# Nanobody design against a TOG domain protein

The target was the XMAP215/Dis1/CLASP TOG domain-containing protein from Symbiochloris irregularis.

Target sequence: MAERYQGGLLKAAKQLPLSEQVGHKDWEVRSQAYDGMVAACESAYGSNGAAFLEFGPLLAKTVGDDSARAVGKALDALQAYLLLTTSDQAARIAQPICEVIASGAGTLRHHISTVVHKVGIVCALFVELDQPDAVL

Starting nanobody, numbered sequentially along the chain: EVQLVESGGGLVQPGGSLRLSCAASGFTFSLHIMSWVRQAPGKGLEWVSYIFPSGRSANYADSVKGRFTISRDNSKNTLYLQMNSLRAEDTASYYCARIDQKKPYPDVWGQGTLVTVSS

Predicted structure:
Amino acid sequence: MAERYQGGLLKAAKQLPLSEQVGHKDWEVRSQAYDGMVAACESAYGSNGAAFLEFGPLLAKTVGDDSARAVGKALDALQAYLLLTTSDQAARIAQPICEVIASGAGTLRHHISTVVHKVGIVCALFVELDQPDAVL
Amino acid sequence: EVQLVESGGGLVQPGGSLRLSCAASGFTFSLHIMSWVRQAPGKGLEWVSYIFPSGRSANYADSVKGRFTISRDNSKNTLYLQMNSLRAEDTASYYCARIDQKKPYPDVWGQGTLVTVSS
Repeated sequence: MAERYQGGLLKAAKQLPLSEQVGHKDWEVRSQAYDGMVAACESAYGSNGAAFLEFGPLLAKTVGDDSARAVGKALDALQAYLLLTTSDQAARIAQPICEVIASGAGTLRHHISTVVHKVGIVCALFVELDQPDAVL
Repeated sequence: EVQLVESGGGLVQPGGSLRLSCAASGFTFSLHIMSWVRQAPGKGLEWVSYIFPSGRSANYADSVKGRFTISRDNSKNTLYLQMNSLRAEDTASYYCARIDQKKPYPDVWGQGTLVTVSS
């Protein structure tokens, strides 16, 4: 008997710190966290960027998500971050993310056909940030 | 070249509705915050609404909250403004505008479409 109610799991997981949600074993909890990060970036738009300081380091790890369904949403969260945060904060995460993309090509290789457009968008945004080391 | 072309303006009675469209070309529409700005005759510019690249959330001026809905279709490179419960004070030229990626101000404007609300 399936004893887990997926809606209840997802609701309970929202009580967890964001870092625990992003590191959660269940890809649907991680995926929900990424959607929440998009919403948080949109809510913080136009502020001094203090709310974005917590997200940058987490996003550098999330693009390596091993779930095809979750990694697409992780890239959506990264896109929102890069578009909506300050140029300075976006620049701080450029190198770590490029390293994950380059080193994780094997992992991303299994999913690249489903997310190739999103990776291309992220790479283009790094070029616009004038971060040559971020360009692959 | 970057272009924004509005359509859908016209004459409408108070309490009526209109839907404005803005066709975008020459840039990656899905990566930009898009907005509507209006200018009443003889008045300054008033922002109306903006919508995030995702299309999931938007913000509105207090004067239009609950009556206007901004939306976008990224597959068609089109921005929309659904205007309901129109009032005489909504009479203005309505401009589609792209928000600059580095600063929270428009950097590309359309030519505008006139909305006239009168009995």

All structures were computed, and each effect on binding reflects a prediction model's assessment of the interface rather than a measurement.

Round 1. Ser30Ile/Leu31Ile changed the binder's CDR1 loop, where Ser30 grazed target Gln79 and Leu31 rested against target Gln79 and Ile121. The variant was a poorer predicted binder and was dropped. It could not be placed reliably on the target; perhaps isoleucine's branching near the backbone suited this loop badly.

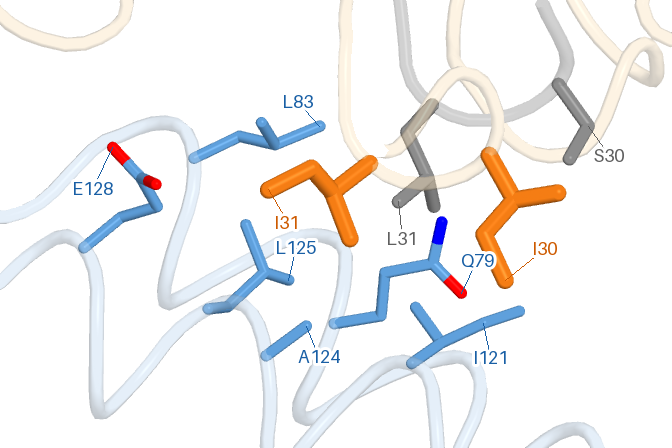
Ser30Ile/Leu31Ile is shown with target residues including Gln79 and Ile121, with old side chains gray, new ones orange and target residues blue. In every panel, a dashed line is a polar contact in that particular model; some don't hold up in repeat predictions, and the text doesn't count them.

Round 2. Ile33Val/Tyr50Phe trimmed two binder residues that touched target Tyr45: Ile33 in CDR1, which also met target Leu84, and Tyr50 in CDR2. The pair came out far behind the parent sequence in the prediction. No dependable binding arrangement emerged, suggesting that this patch was sensitive to losing even a methyl or hydroxyl group.

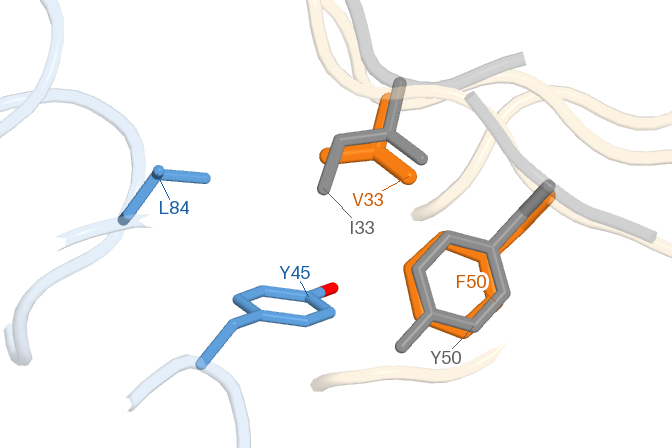
Ile33Val/Tyr50Phe is shown with target Tyr45 and Leu84.

Round 3. Ser54Lys replaced a CDR2 serine that hydrogen-bonded to target Glu42. The mutation was predicted to diminish binding sharply. Although lysine might have paired with the glutamate, the complex became uncertain; possibly a long, charged side chain could not be accommodated there.

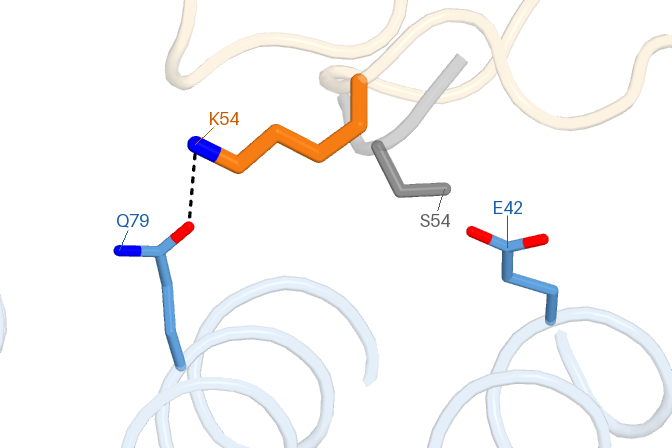
Ser54Lys appears with target Glu42 and Gln79.

Round 4. Phe52Tyr/Pro104Gly altered a CDR2 ring lying against target Glu42, Tyr45 and Leu84, and a CDR3 proline that brushed Tyr45. The predicted effect was negative, so the parent sequence stayed. No trustworthy structure resulted, but the added hydroxyl may have crowded the interface, or glycine may have loosened CDR3.

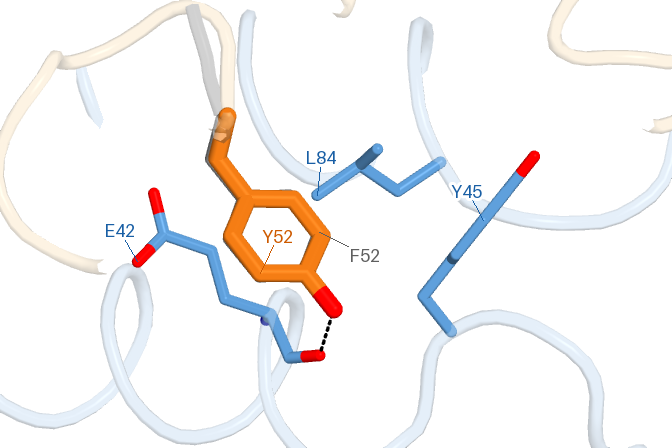
Phe52Tyr is drawn with target Glu42, Tyr45 and Leu84.

Round 5. Lys103Glu reversed the charge of a CDR3 residue with no consistent target contact. Predicted binding was essentially unchanged, and the parent sequence was retained. Glutamate found no steady partner either, which probably explains the indifference to charge.

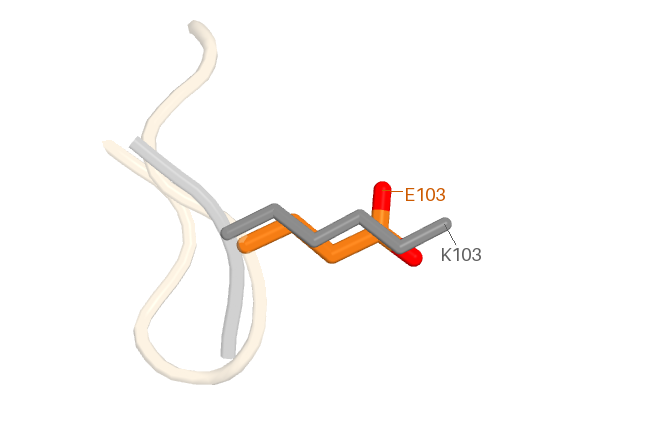
Lys103Glu is shown with no target residue near enough to draw.

Round 6. Ser30Ala/Arg56Trp replaced the CDR1 serine beside target Gln79 and a CDR2 arginine that formed a salt bridge with target Asp35. This was a much poorer predicted binder than the parent sequence. Its placement was unresolved; losing the charge pair is a plausible cause, though neither mutation was tested alone.

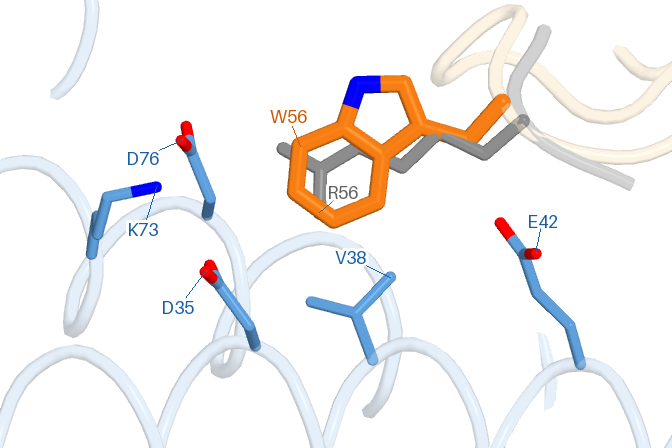
Arg56Trp appears with target residues including Asp35, Val38 and Asp76.

Round 7. Ser54Leu/Gln101Pro exchanged the CDR2 serine bonded to target Glu42 and a CDR3 glutamine that skimmed target Leu83 and Glu128. The variant came out far ahead in the prediction and became the parent sequence. In a shifted pose, Leu54 lay against target Val38 and Asp76, while Pro101 nestled against target Tyr45, Leu83 and Leu84, with a backbone hydrogen bond to Tyr45. Binder Arg56 gained a salt bridge to target Asp76, and binder Lys102 bonded to the backbone of target Leu82. Better nonpolar packing probably helped, but either mutation could have driven the gain.

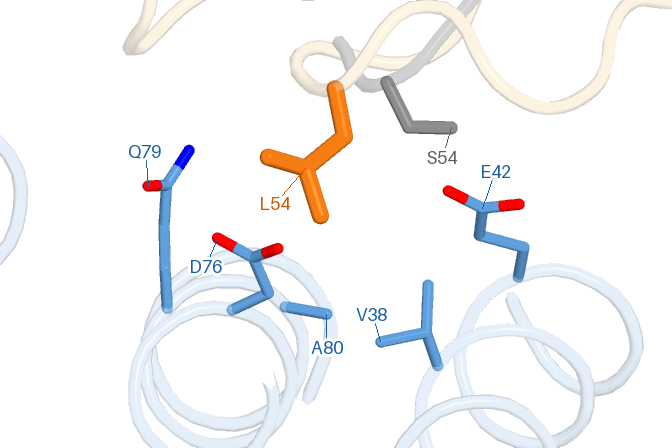
Ser54Leu is shown with target residues including Val38, Glu42 and Asp76.

Round 8. Ser30Val/Phe52Gly/Pro101Ile touched all three binder loops. Ser30's backbone had bonded to target Gln79, while Phe52 and Pro101 both leaned on target Tyr45 and Leu84. The predicted effect was strongly negative. Val30 kept the bond and reached target Ile121, but Gly52 and Ile101 hardly met the target, and binder Arg56 lost its bridge to target Asp76. Uncovering the hydrophobic patch likely outweighed any gains.

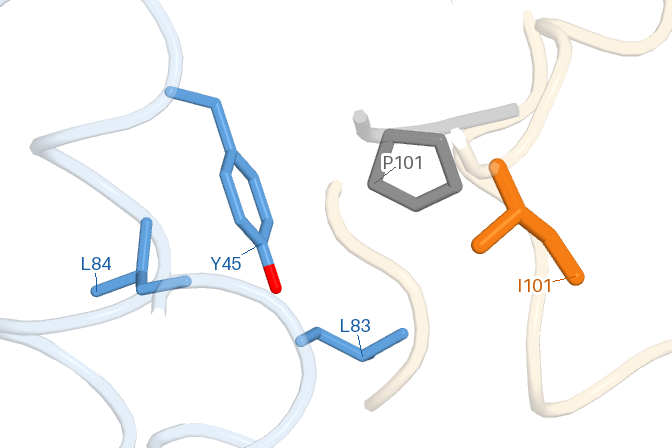
Pro101Ile is drawn with target Tyr45, Leu83 and Leu84.

Round 9. Ser30Tyr/Pro101Lys/Pro104Tyr replaced the binder serine bonded to target Gln79, the proline covering target Tyr45, Leu83 and Leu84, and the proline grazing Tyr45. The variant fell far behind the parent sequence in the prediction. Tyr30 met target Ile121, Lys101 formed a salt bridge with target Glu128, and Tyr104 met target Tyr45. These additions apparently could not offset the loss of Pro101's fit and of binder Lys102's hydrogen bonds to the target backbone.

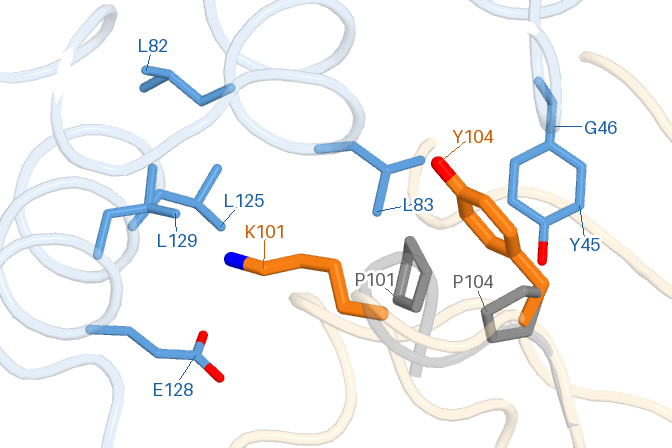
Pro101Lys/Pro104Tyr appears with target residues including Tyr45, Leu83 and Glu128.

Round 10. Leu54Lys/Pro101Leu changed the CDR2 leucine against target Val38 and Asp76, and the CDR3 proline on the target's Tyr45 patch. Binding was predicted to diminish greatly, and the variant was discarded. No reliable complex was found, echoing lysine at position 54 in round 3, although losing proline's rigidity may also have mattered.

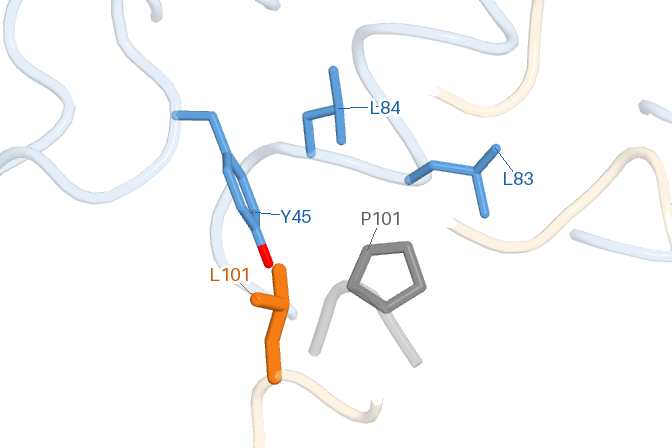
Pro101Leu is overlaid on the earlier pose with target Tyr45, Leu83 and Leu84.

Round 11. Tyr50Ile/Leu54Ile altered CDR2, where Tyr50 now only brushed target Tyr45 and Leu54 contacted target Val38 and Asp76. The result was a poorer predicted binder than the parent sequence. Ile50 settled against Tyr45 and Ile54 additionally reached target Gln79 and Ala80, but binder Arg56 lost its salt bridges to target Asp35 and Asp76. Those charge pairs may have been worth more than the extra packing.

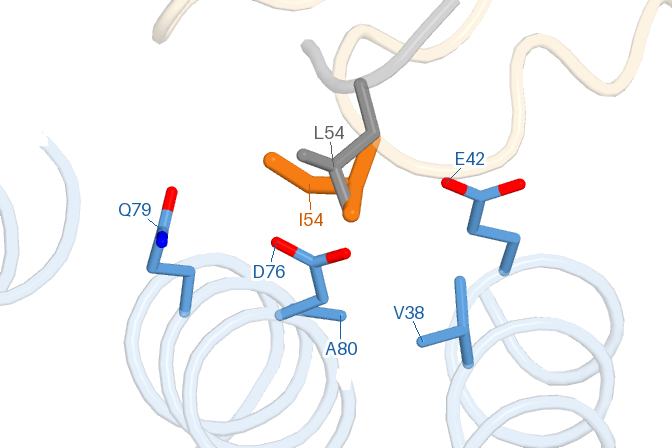
Leu54Ile is shown with target Val38, Glu42, Asp76, Gln79 and Ala80.

Round 12. His32Tyr replaced a CDR1 histidine that lacked any persistent target contact. It was predicted to boost binding and entered the parent sequence. Tyrosine made no steady contact either, so the contacts did not explain the gain.

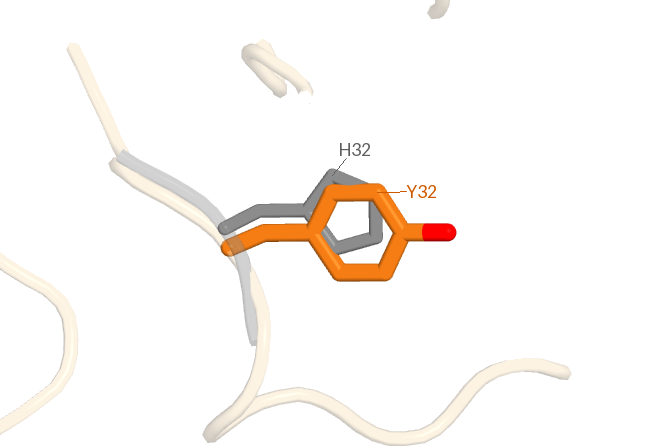
His32Tyr appears with no target residue close enough to draw.

Round 13. Phe52Leu/Asp100Glu changed the CDR2 ring against target Glu42, Tyr45 and Leu84, and a CDR3 aspartate without a regular target partner. The pair came out far behind the new parent sequence in the prediction. The binding geometry was uncertain, but leucine may have been an inadequate substitute for a flat aromatic surface.

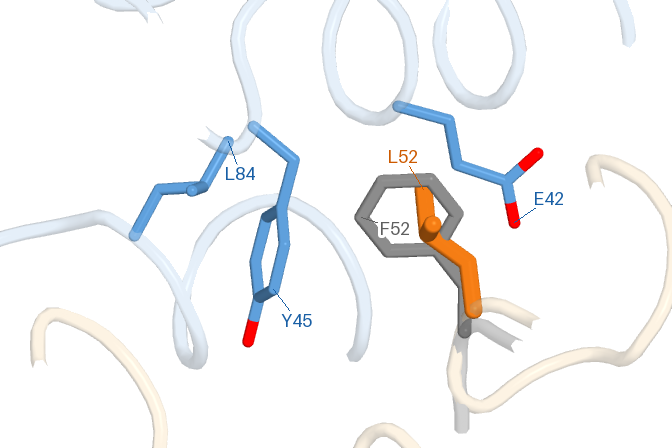
Phe52Leu is drawn with target Glu42, Tyr45 and Leu84.

Round 14. Pro53Tyr/Arg56Asn/Lys102Ile spanned CDR2 and CDR3. Pro53 had touched target Leu83, Arg56 had bridged target Asp35 and Asp76, and Lys102 had hydrogen-bonded to the backbone of target Leu82, Leu83 and Thr85. The predicted effect was severely negative. No convincing pose remained, perhaps because asparagine lacks arginine's charge and isoleucine's side chain cannot donate hydrogen bonds; tyrosine's bulk could also have interfered.

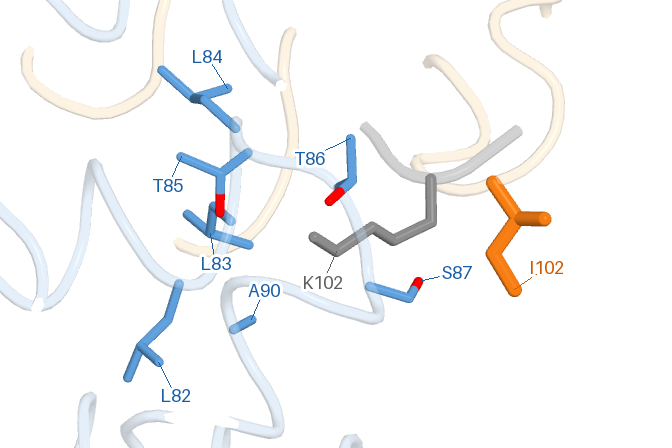
Lys102Ile is overlaid on the earlier pose with target residues including Leu82, Leu83 and Thr85.

Round 15. Tyr50Phe/Arg56His/Lys102Glu altered the binder tyrosine grazing target Tyr45, the arginine paired with the target's aspartates, and the lysine bonded to its backbone. The variant was a far poorer predicted binder, leaving the parent sequence in place. It could not be positioned with confidence. Histidine is short and mostly neutral, and glutamate cannot donate to backbone carbonyls, so both polar attachments may have failed.

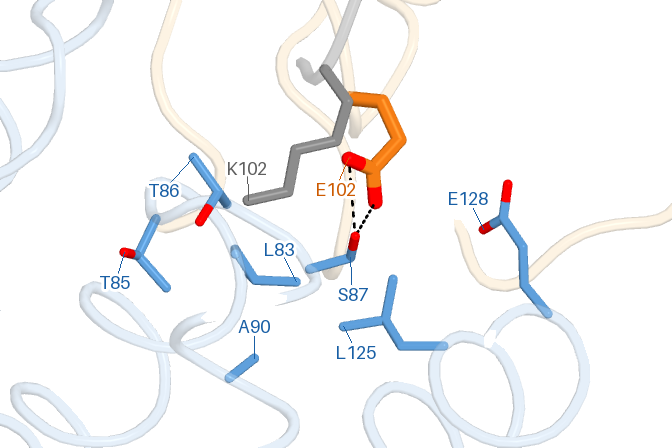
Lys102Glu appears with target residues including Leu83, Thr85 and Glu128.

Round 16. Thr28Leu/Lys103Glu/Pro104Arg changed a CDR1 threonine that skimmed target Ile121 and two CDR3 residues then lacking steady target contacts. The variant came out ahead in the prediction and became the parent sequence. The pose shifted, and Arg104 lay against target Tyr45 while hydrogen-bonding to the backbone of target Leu83, Leu84 and Thr85. Leu28 made only glancing contact, binder Tyr32 gained a hydrogen bond to target Glu128, and binder Pro101 lost its bond to Tyr45. Arg104 seems the likeliest contributor, since Lys103Glu had been neutral earlier, but it was never isolated.

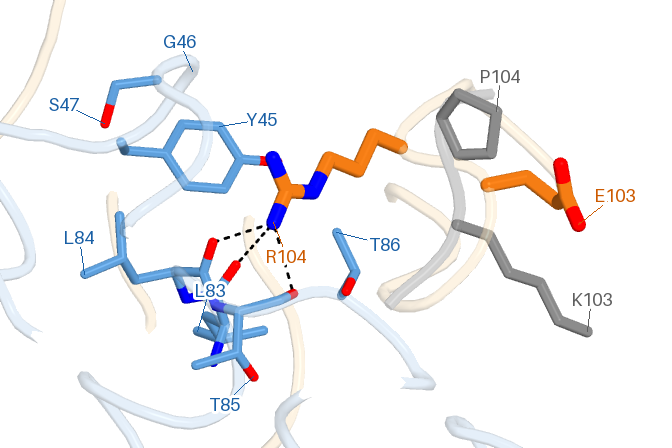
Lys103Glu/Pro104Arg is shown, with the old binder overlaid on the new pose, beside target residues including Tyr45, Leu83, Leu84 and Thr85.

Round 17. Ile33Phe/Phe52Leu/Arg56Leu altered CDR1 and CDR2. Ile33 had contacted target Tyr45 and Leu83, Phe52 target Glu42 and Tyr45, and Arg56 target Asp35, Val38 and Asp76. The combination was predicted to diminish binding greatly and was dropped. No credible pose emerged; disturbed packing around Tyr45 and the missing positive charge were both plausible causes.

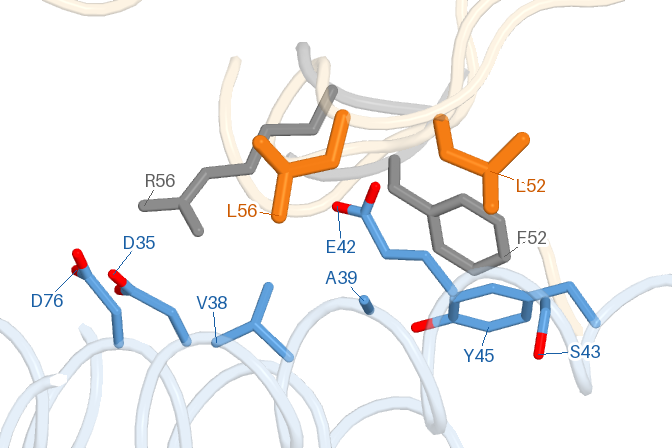
Phe52Leu/Arg56Leu is drawn with target residues including Asp35, Glu42, Tyr45 and Asp76.

The best design came from round 16 and carried Thr28Leu/His32Tyr/Ser54Leu/Gln101Pro/Lys103Glu/Pro104Arg. It was a far better predicted binder than the starting nanobody, with a confidently modelled interface.

Final sequence: EVQLVESGGGLVQPGGSLRLSCAASGFLFSLYIMSWVRQAPGKGLEWVSYIFPLGRSANYADSVKGRFTISRDNSKNTLYLQMNSLRAEDTASYYCARIDPKERYPDVWGQGTLVTVSS

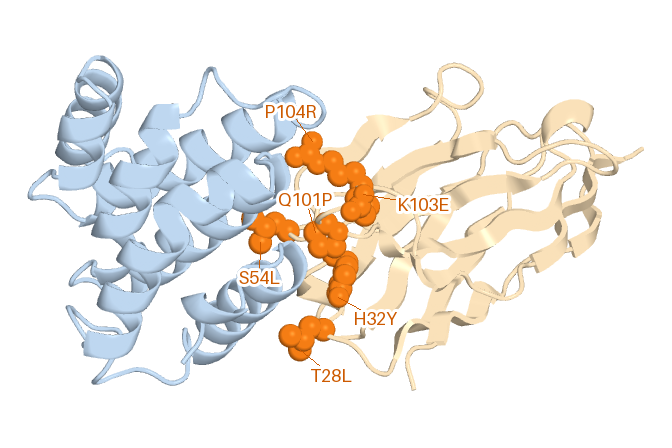
The whole final complex is shown with the target pale blue, the binder pale orange and side chains differing from the start as orange spheres.

The predictions favored a binder that covered target Tyr45 and Leu83 with closely fitting nonpolar and aromatic side chains: Ile33, Tyr50, Phe52 and Pro53. Nearby, they favored binder Leu54 against target Val38, a long cation at binder position 56 between target Asp35 and Asp76, and binder Ser57 bonded to target Glu42. In the final CDR3, rigid Pro101 rested on target Leu125 and Glu128, Lys102 paired with target Asp130, and Arg104 donated hydrogen bonds to the target backbone. CDR1 supplied Leu31 against target Ile121, Ala124 and Leu125, and Tyr32 as a polar partner for Glu128.

The predictions disfavored lysine at binder position 54 and every variant that replaced Tyr50, Phe52, Arg56, Pro101 or Lys102, although those replacements always accompanied other mutations. Extra packing was not favored when it came at the expense of existing salt bridges or backbone hydrogen bonds.